Mutational analysis of a nanobody against a lasso peptide biosynthesis protein

The surface covered by the nanobody combined helical segments with neighbouring loops, and presented aromatic side chains, acidic groups and accessible stretches of backbone. It belonged to a lasso peptide biosynthesis protein from Eubacteriales, of which the sequence may represent a single domain. All structures and effects on binding described here were computed, and none was tested by experiment.

Target sequence: MEELLCKLLKYMKAEHWVGACHATSSVLFVALSELGYNPILCIGEVRYKEILFDHSWIELDGKIIDLALSMALKDVDVSAPIVLDKDLSTLQKYEGQYGVTDGNGLDFEANSIMKNSFLDYMNGFPGLKNGLWDVVNIILDGKQNIDKLRIKYESVERNYINKKIY

Starting nanobody (VHH): QVQLVESGGGLVQPGGSLRLSCAASGFTFSYYNMYWVRQAPGKGPEWLSHMGANGNYAKYTDSVKGRFTISRDNAKNTLYLQMNSLKPDDTAVYYCVALNYYFSDEVYWGQGTQVTVSS

Predicted starting complex, target first:
């Protein structure tokens, strides 16, 4: 697992994937599943201090994996990936709240992603012949049959998490 | 400077056809999913259709499926909406919307073009 996460983080940095939580989590979901893990692909609102934003992340055995925070949008002051509940900058548990809501729901972008199939999302990534499947193949060392991956993951759905908060 | 400029609206009789265009500039058009959204007087915005960045898929709301066709020409940085079998209920301002849902939350809106379907 650690080697996979390292490869994806290196890829995100080299390709300047800033604000790419939905793409990052989608690639990671497929790659972790191919390595024999049972990840959950999550979408919802996340709160860090006073900032509430739409986000996608991975849950594995009830723990958070969120690599996209290390490449966050300029308005979110979070600088390190979360790996299995651990903030890699502090080596402590992450401080955010995942899958919480104040009742406003997902924005236009996140709702648009939810309207598309996982297959359409993965295939539609611009600038790559096979979309995000090419990224999956890169971080899995170029050994994958992309057409088999498309069939295997065609029915994947994002898990919308929306717990009320006070 | 990002611009989305819609054109092709106007007055048409019920059962008629119109083709809307949206000219894009100031961003890499082929990296953006493109949307048609309309807003009728006194109503909220209604998503109608969108197309993937490379034109690999198109989605439609039920009320326009089979009557409207979205298309794009990435070489001309232009989005289109072919509207057939128009009804008075299609009367609205039609907006072109650009969204890159892989890398940023930025959403760009055009100024809109009026479509009026009336006898």
């Amino acid at each position: 697992m650690e080697e996979l996460l390292c490869k994806l983080l290196k890829y995100m940095k080299a390709e300047h994937w800033v604000g790419a939580c939905h793409a990052t989590s989608s690639v990671l979901f497929v790659a972790l599943s191919e390595l024999g893990y049972n990840p959950i692909l999550c979408i919802g609102e996340v709160r860090y201090k006073e900032i509430l934003f739409d986000h996608s992340w991975i849950e594995l055995d009830g723990k958070i994996i969120d690599l996209a925070l290390s490449m966050a949008l300029k308005d979110v002051d979070v600088s390190a990936p979360i790996v299995l509940d651990k903030d890699l900058s502090t080596l402590q548990k992450y401080e955010g709240q995942y899958g919480v809501t104040d009742g406003n729901g997902l924005d236009f972008e996140a709702n648009s992603i939810m309207k598309n199939s996982f297959l359409d999302y993965m295939n539609g990534f611009p600038g790559l012949k096979n979309g995000l499947w090419d990224v999956v193949n890169i971080i899995l060392d170029g050994k994958q049959n992309i057409d088999k991956l498309r069939i295997k993951y065609e029915s994947v759905e994002r898990n919308y998490i929306n717990k009320k908060i006070y | 400077q990002v611009q989305l400029v819609e054109s092709g609206g106007g007055l048409v009789q019920p059962g008629g056809s119109l083709r809307l265009s949206c000219a894009a500039s100031g961003f890499t058009f082929s990296y953006y999913n493109m949307y048609w959204v309309r807003q009728a007087p006194g109503k909220g915005p209604e998503w109608l259709s969108h197309m993937g960045a490379n034109g690999n898929y198109a989605k439609y709301t039920d009320s326009v499926k089979g009557r409207f066709t979205i298309s794009r020409d990435n070489a001309k940085n232009t989005l289109y909406l072919q509207m057939n079998s128009l009804k008075p209920d299609d009367t609205a301002v039609y907006y072109c919307v650009a969204l890159n849902y892989y890398f940023s939350d930025e959403v760009y809106w055009g100024q809109g073009t009026q479509v009026t379907v009336s006898s």

Residues were numbered sequentially along each chain, without an antibody numbering scheme. In the starting model, the binder's CDR3 reached from the target's helical F108, E109, I113 and Y121 to its loop residues W17, A20, F125 and P126. CDR2 faced the target's N116 and D120, while CDR1 met F108, S112 and P126. Each variant was made from, and compared with, the best design so far, termed the template. All mutations were in the binder.

(1) As a variant of the starting design, D105->G was predicted to be a stronger binder. The CDR3 aspartate had rested against the target's L73, which glycine only grazed. Removing a charge from beside a leucine, and near the target's acidic E109, may have helped, as may the backbone freedom of glycine. This variant became the template.

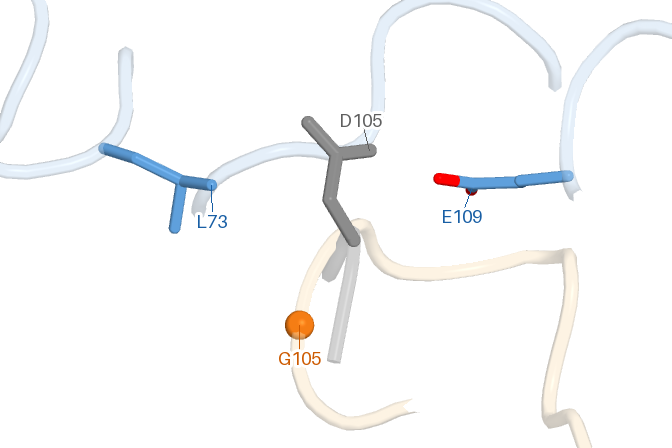
D105->G beside target residues L73 and E109, with the old side chain in gray, the new one in orange and the target's residues in blue. These views use one predicted model apiece and draw its polar contacts as dashes; the text counts only contacts that most of the models share.

(2) With Y35->S, the modelled complex seemed more loosely bound. The CDR1 tyrosine had packed against the target's F108 and S112 and hydrogen-bonded to S112. The serine variant could not be placed reliably, but so small and polar a side chain was presumably a poor cover for F108. Y35 was retained.

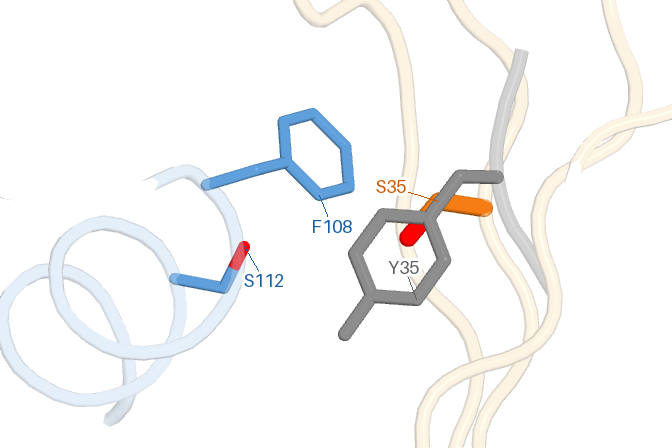
Y35->S with target residues F108 and S112.

(3) The Y102->F variant was predicted to be a worse binder than the template. In CDR3, Y102 had lain against the target's Y121, G124, F125, P126 and L132, forming hydrogen bonds to the backbone of the first three. No dependable binding geometry emerged for phenylalanine. Since it lacks only the hydroxyl, this site appeared to need a hydrogen-bonding group as well as a ring. The mutation was dropped.

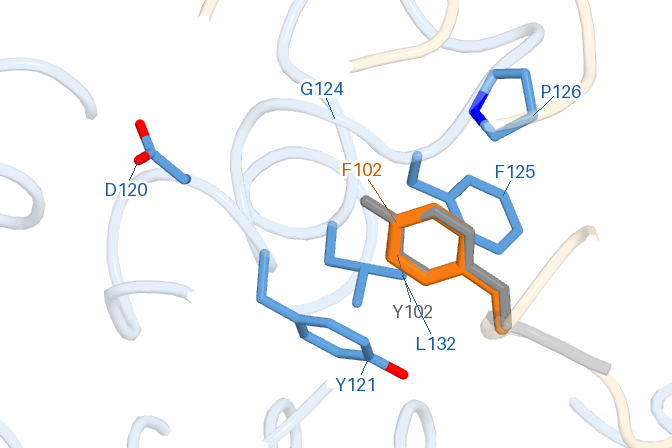
Y102->F with the target's Y121, G124, F125, P126 and L132.

(4) As a variant of the template, Y57->F was a weaker binder in the prediction. Phenylalanine preserved the packing of this CDR2 residue against the target's N116 and D120, but gave up the hydrogen bond to N116. That bond was the likely source of the difference, and the tyrosine stayed.

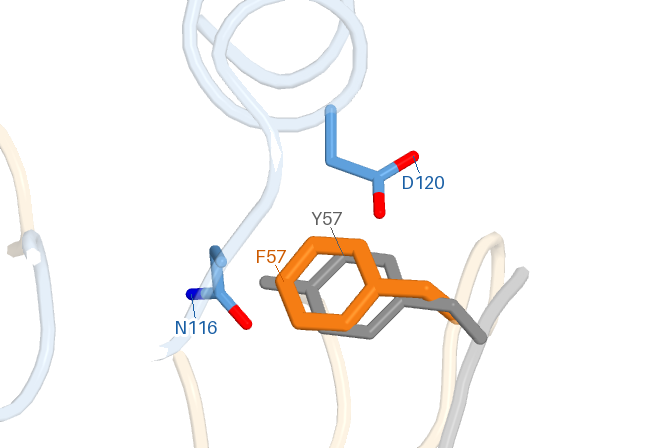
Y57->F next to target residues N116 and D120.

(5) With F103->H, the computed complex seemed far more loosely bound. F103, in CDR3, had sat against the target's W17, A20 and F125, a hydrophobic group well matched to a phenyl ring. The histidine variant had no reliable placement; its smaller, more polar ring probably suited these surroundings poorly. The template was unchanged.

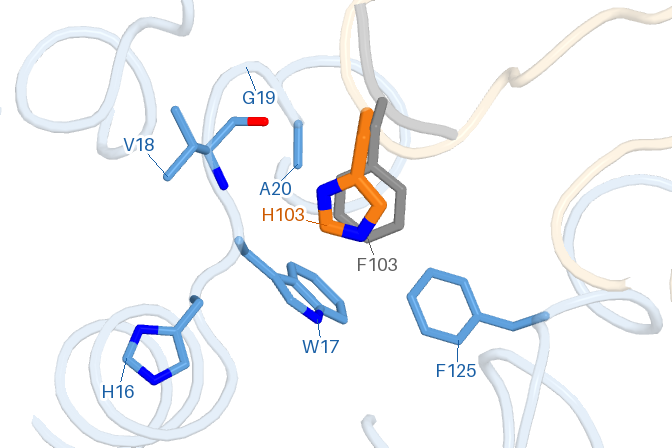
F103->H among the target's W17, V18, G19, A20 and F125.

(6) The Y101->S variant was predicted to be about as good a binder as the template. The CDR3 tyrosine had contacted the target's S112, I113, N116 and Y121 and hydrogen-bonded to N116. Serine kept only the bond from its own backbone to Y121. The large ring thus seemed to bring little net benefit despite its contacts, although the mutation offered no gain and was not adopted.

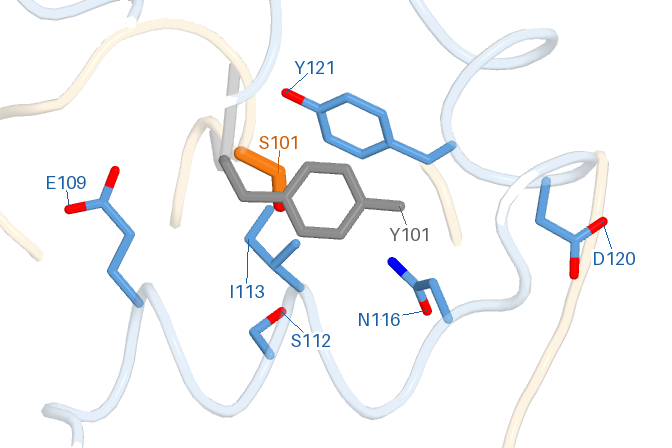
Y101->S with target residues S112, I113, N116 and Y121.

(7) Y102->W gave a stronger predicted binder than the template. Tryptophan maintained the packing against the target's Y121, G124, F125 and P126 and a hydrogen bond to the Y121 backbone, while losing the L132 contact and the bonds to G124 and F125. Unlike phenylalanine, indole carries a hydrogen-bond donor, and its broad face may have covered the loop more effectively. W102 was carried forward.

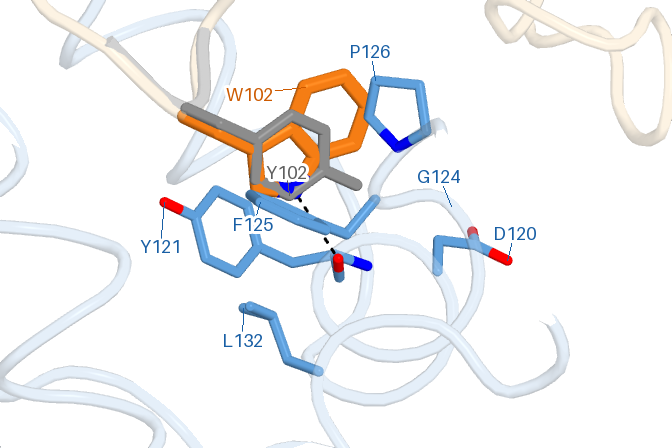
Y102->W against the target's Y121, G124, F125, P126 and L132.

(8) With A53->R + Y101->V, the modelled complex seemed more tightly bound. In CDR2, A53 had made no lasting contact, whereas arginine reached the target's G124 and P126 and hydrogen-bonded to the G124 backbone. V101 kept the packing on I113 and Y121 and the backbone bond to Y121, but left S112 and N116. Elsewhere, the binder's G105 backbone gained a hydrogen bond to E109, Y35 lost its bond to S112, and Y57 ceased to pack on N116. Both the reach of arginine and the compact hydrophobic shape of valine were plausible contributors, and the two entered the template together.

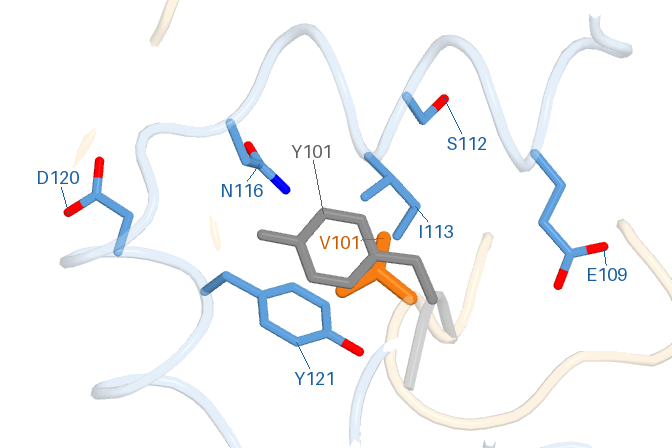
Y101->V with target residues S112, I113, N116 and Y121.

(9) The Y35->V + Y57->W variant was computed to bind the target about as well as the template did. V35 still touched the target's F108 but no longer S112. W57 packed on both N116 and D120, without the tyrosine's hydrogen bond to N116. The binder's H50 also lost its bond to N116, while V107 gained contact with E109. Added packing may have offset these losses, but neither mutation was assessed alone and neither was kept.

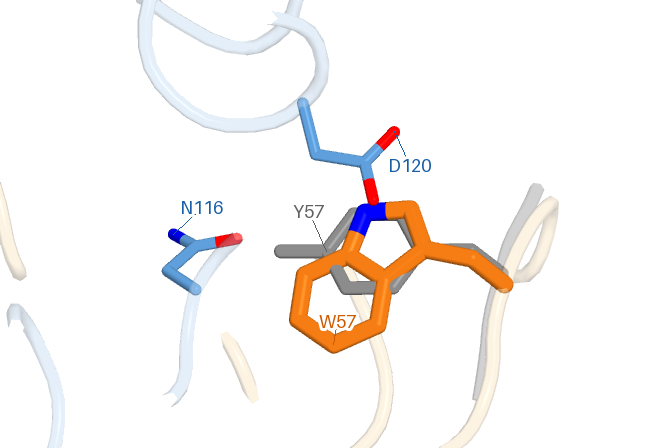
Y57->W beside the target's N116 and D120.

(10) As a variant of the template, Y57->L was expected to be a weaker binder. Leucine remained against the target's D120 but could not hydrogen-bond to N116, and the binder's R53 lost its packing on G124. As with phenylalanine, the bond was apparently surrendered without the extra surface that tryptophan might supply. Y57 remained.

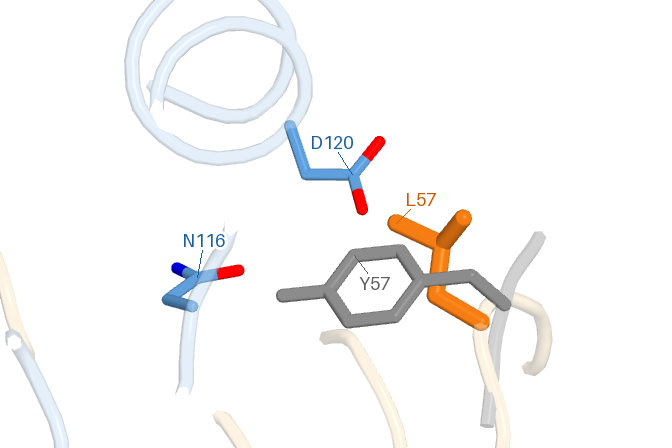
Y57->L with target residues N116 and D120.

(11) With N100->E + V101->L, the predicted complex seemed more loosely bound. Both residues at CDR3 position 100 only brushed the target's E109, and L101 reproduced the contacts of valine with I113 and Y121. However, the binder's G105 backbone lost its hydrogen bond to E109. A new carboxylate near that glutamate may have been repulsive, or the longer leucine may have disturbed the loop. The pair was discarded.

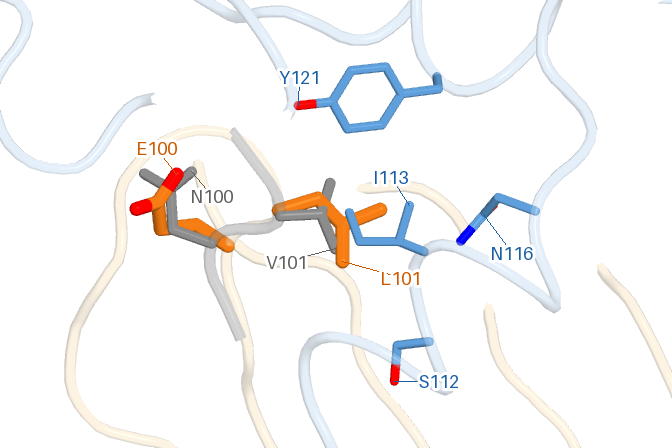
V101->L + N100->E near the target's S112, I113, N116 and Y121.

(12) The Y31->N + S104->T + V107->I variant was predicted to be a better binder than the template. In CDR1, N31 met the target's P126 as tyrosine had. In CDR3, T104 preserved the main-chain and side-chain hydrogen bonds that serine had made to the G19 backbone, though not its packing on G19. V107 had only skimmed E109, whereas the longer I107 packed on F108, from which the binder's L99 withdrew. Isoleucine suited that aromatic ring, but the contacts did not establish which mutation produced the gain. All three were carried forward.

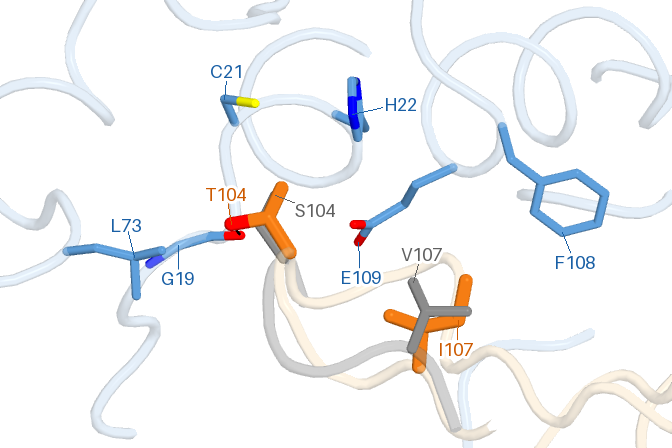
S104->T + V107->I with target residues G19, F108 and E109.

(13) Y57->N + F103->P + G105->N yielded a far weaker predicted binder than the template. Its position on the target was uncertain. The replaced residues had provided the hydrogen bond to the target's N116 and packing on D120, the hydrophobic contact with W17, A20 and F125, and the backbone bond to E109, respectively. Losing two aromatic rings or stiffening CDR3 could each have been costly, and none of the mutations was retained.

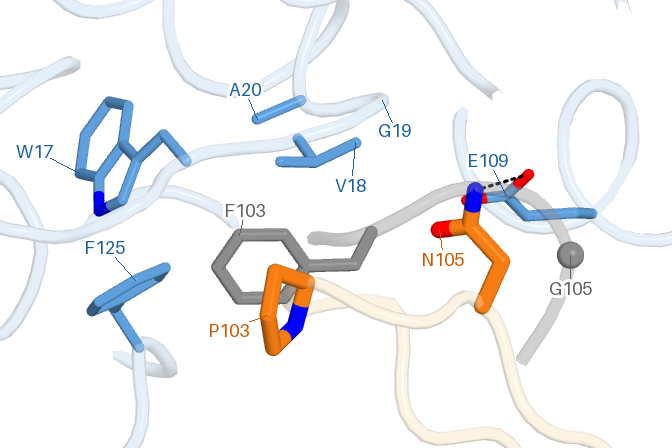
F103->P + G105->N with the target's W17, A20, E109 and F125.

(14) With Y57->D + W102->H, the computed complex seemed far more loosely bound. No trustworthy arrangement was obtained for it. Aspartate would have put a negative charge where Y57 lay against the target's D120. Histidine can donate a hydrogen bond, but offers much less surface than W102 had spread over Y121, G124, F125 and P126. Either could have accounted for the decline, and the template stood.

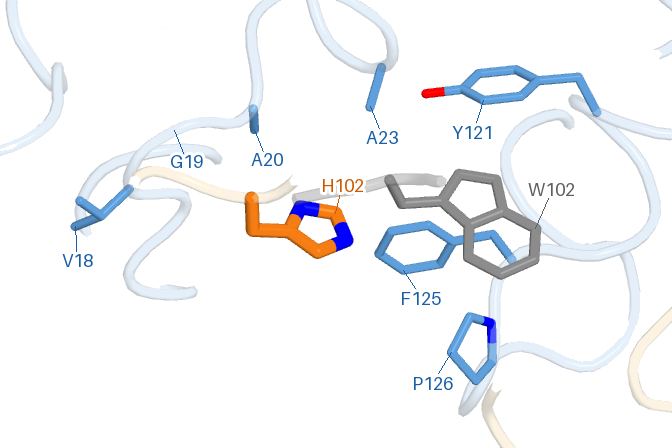
W102->H, with the variant laid onto the earlier design's pose, near target residues A20, Y121, F125 and P126.

(15) The Y35->P + G105->A variant was predicted to be a far worse binder than the template. P35 made no persistent contact where tyrosine had covered the target's F108 and S112. A105 grazed L73 and lacked the backbone bond of glycine to E109. The binder's V97 and I107 also left F108, although framework residue W47 moved against it. Proline may have distorted the strand bearing position 35, and alanine may have restricted CDR3. Both were rejected.

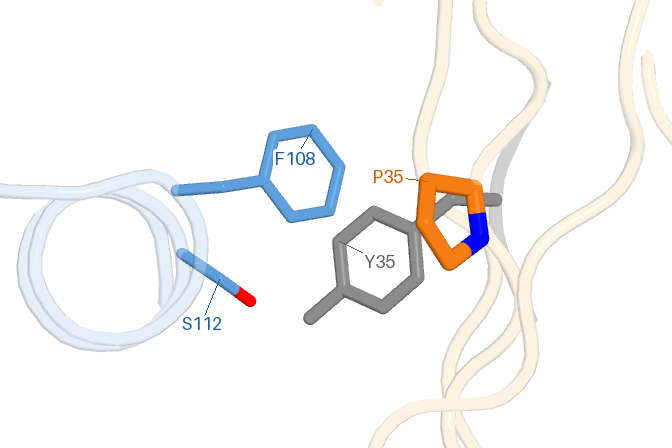
Y35->P with the target's F108 and S112.

(16) As a variant of the template, N33->P + R53->K + V101->P was modelled as a weaker binder. In CDR1, P33 lost the marginal contact of asparagine with the target's N116. K53 kept the hydrogen bond to the G124 backbone but packed on G124 instead of P126, and P101 stayed on Y121 while losing I113. Around F108, the binder's W47 and L99 replaced Y35 and V97, and W102 gained contact with A23. The prolines may have altered how the loops were seated, though the lysine could also have contributed. The template was kept.

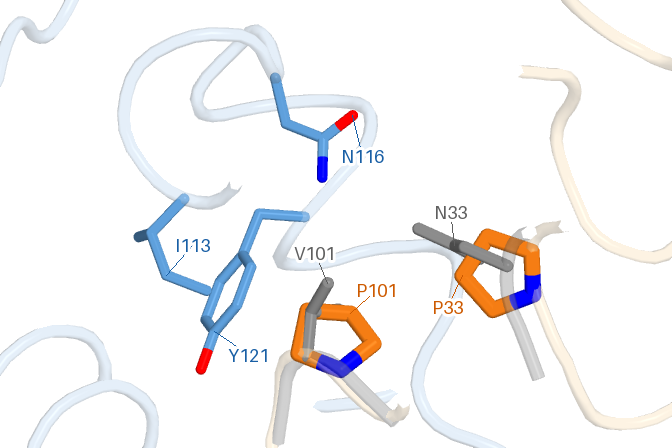
V101->P + N33->P near target residues I113, N116 and Y121.

(17) With R53->Q + L99->K, the predicted complex seemed far more loosely bound. The nanobody shifted on the target, and Q53 packed on and hydrogen-bonded to N116 instead of reaching G124 and P126. In CDR3, K99 lay against E109 as leucine had, without forming a salt bridge. The binder's N33 gained contact with F108 and a hydrogen bond to S112, and Y35 bonded to E109, but N31 left P126, Y35 left S112 and V37 left F108. The new polar contacts apparently did not compensate for the displacement, and neither mutation was adopted.

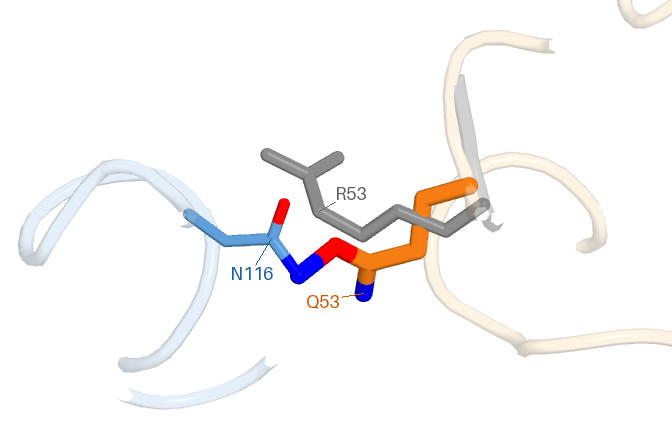
R53->Q beside the target's N116, with the old binder laid onto the new pose.

The best design overall was variant 12, which carried Y31->N + A53->R + Y101->V + Y102->W + S104->T + D105->G + V107->I. It was predicted to bind far better than the starting nanobody, and its interface was modelled with confidence.

Final sequence: QVQLVESGGGLVQPGGSLRLSCAASGFTFSNYNMYWVRQAPGKGPEWLSHMGRNGNYAKYTDSVKGRFTISRDNAKNTLYLQMNSLKPDDTAVYYCVALNVWFTGEIYWGQGTQVTVSS

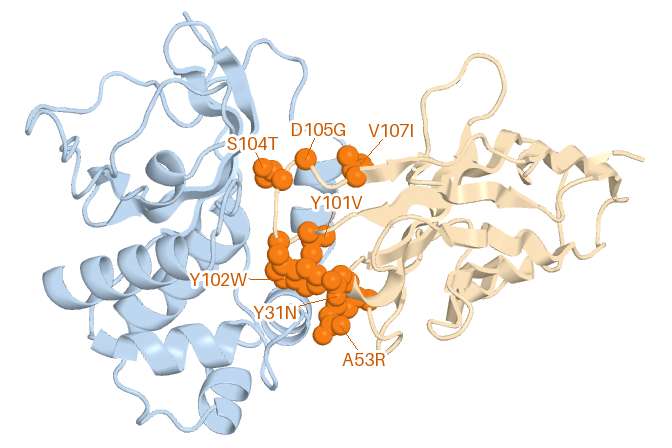
The final complex, with the target in pale blue, the binder in pale orange and the side chains that differ from the start as orange spheres.

Taken together, the predictions favored an interface centred on CDR3. Binder position 102 called for a large aromatic residue with a hydrogen-bond donor, best tryptophan, against the target's Y121 to P126 segment. Position 103 called for a hydrophobic ring against W17, A20 and F125. A compact residue sufficed at 101, where the backbone bonded to Y121. Serine or threonine at 104 engaged the G19 backbone, and glycine was preferred to aspartate at 105.

Outside this stretch, the favored design surrounded the target's F108 with the binder's Y35, V37, V97, I107 and W109, and laid W47 and H50 against K115. In CDR2, it used arginine at 53 to reach the G124 backbone, tyrosine at 57 to bond to N116, and lysine at 59 to pair with D120. The predictions disfavored serine at 35, phenylalanine at 102, histidine at 103, and phenylalanine or leucine at 57. Prolines at the interface and acidic residues facing E109 or D120 also seemed best avoided, although they were introduced only alongside other mutations.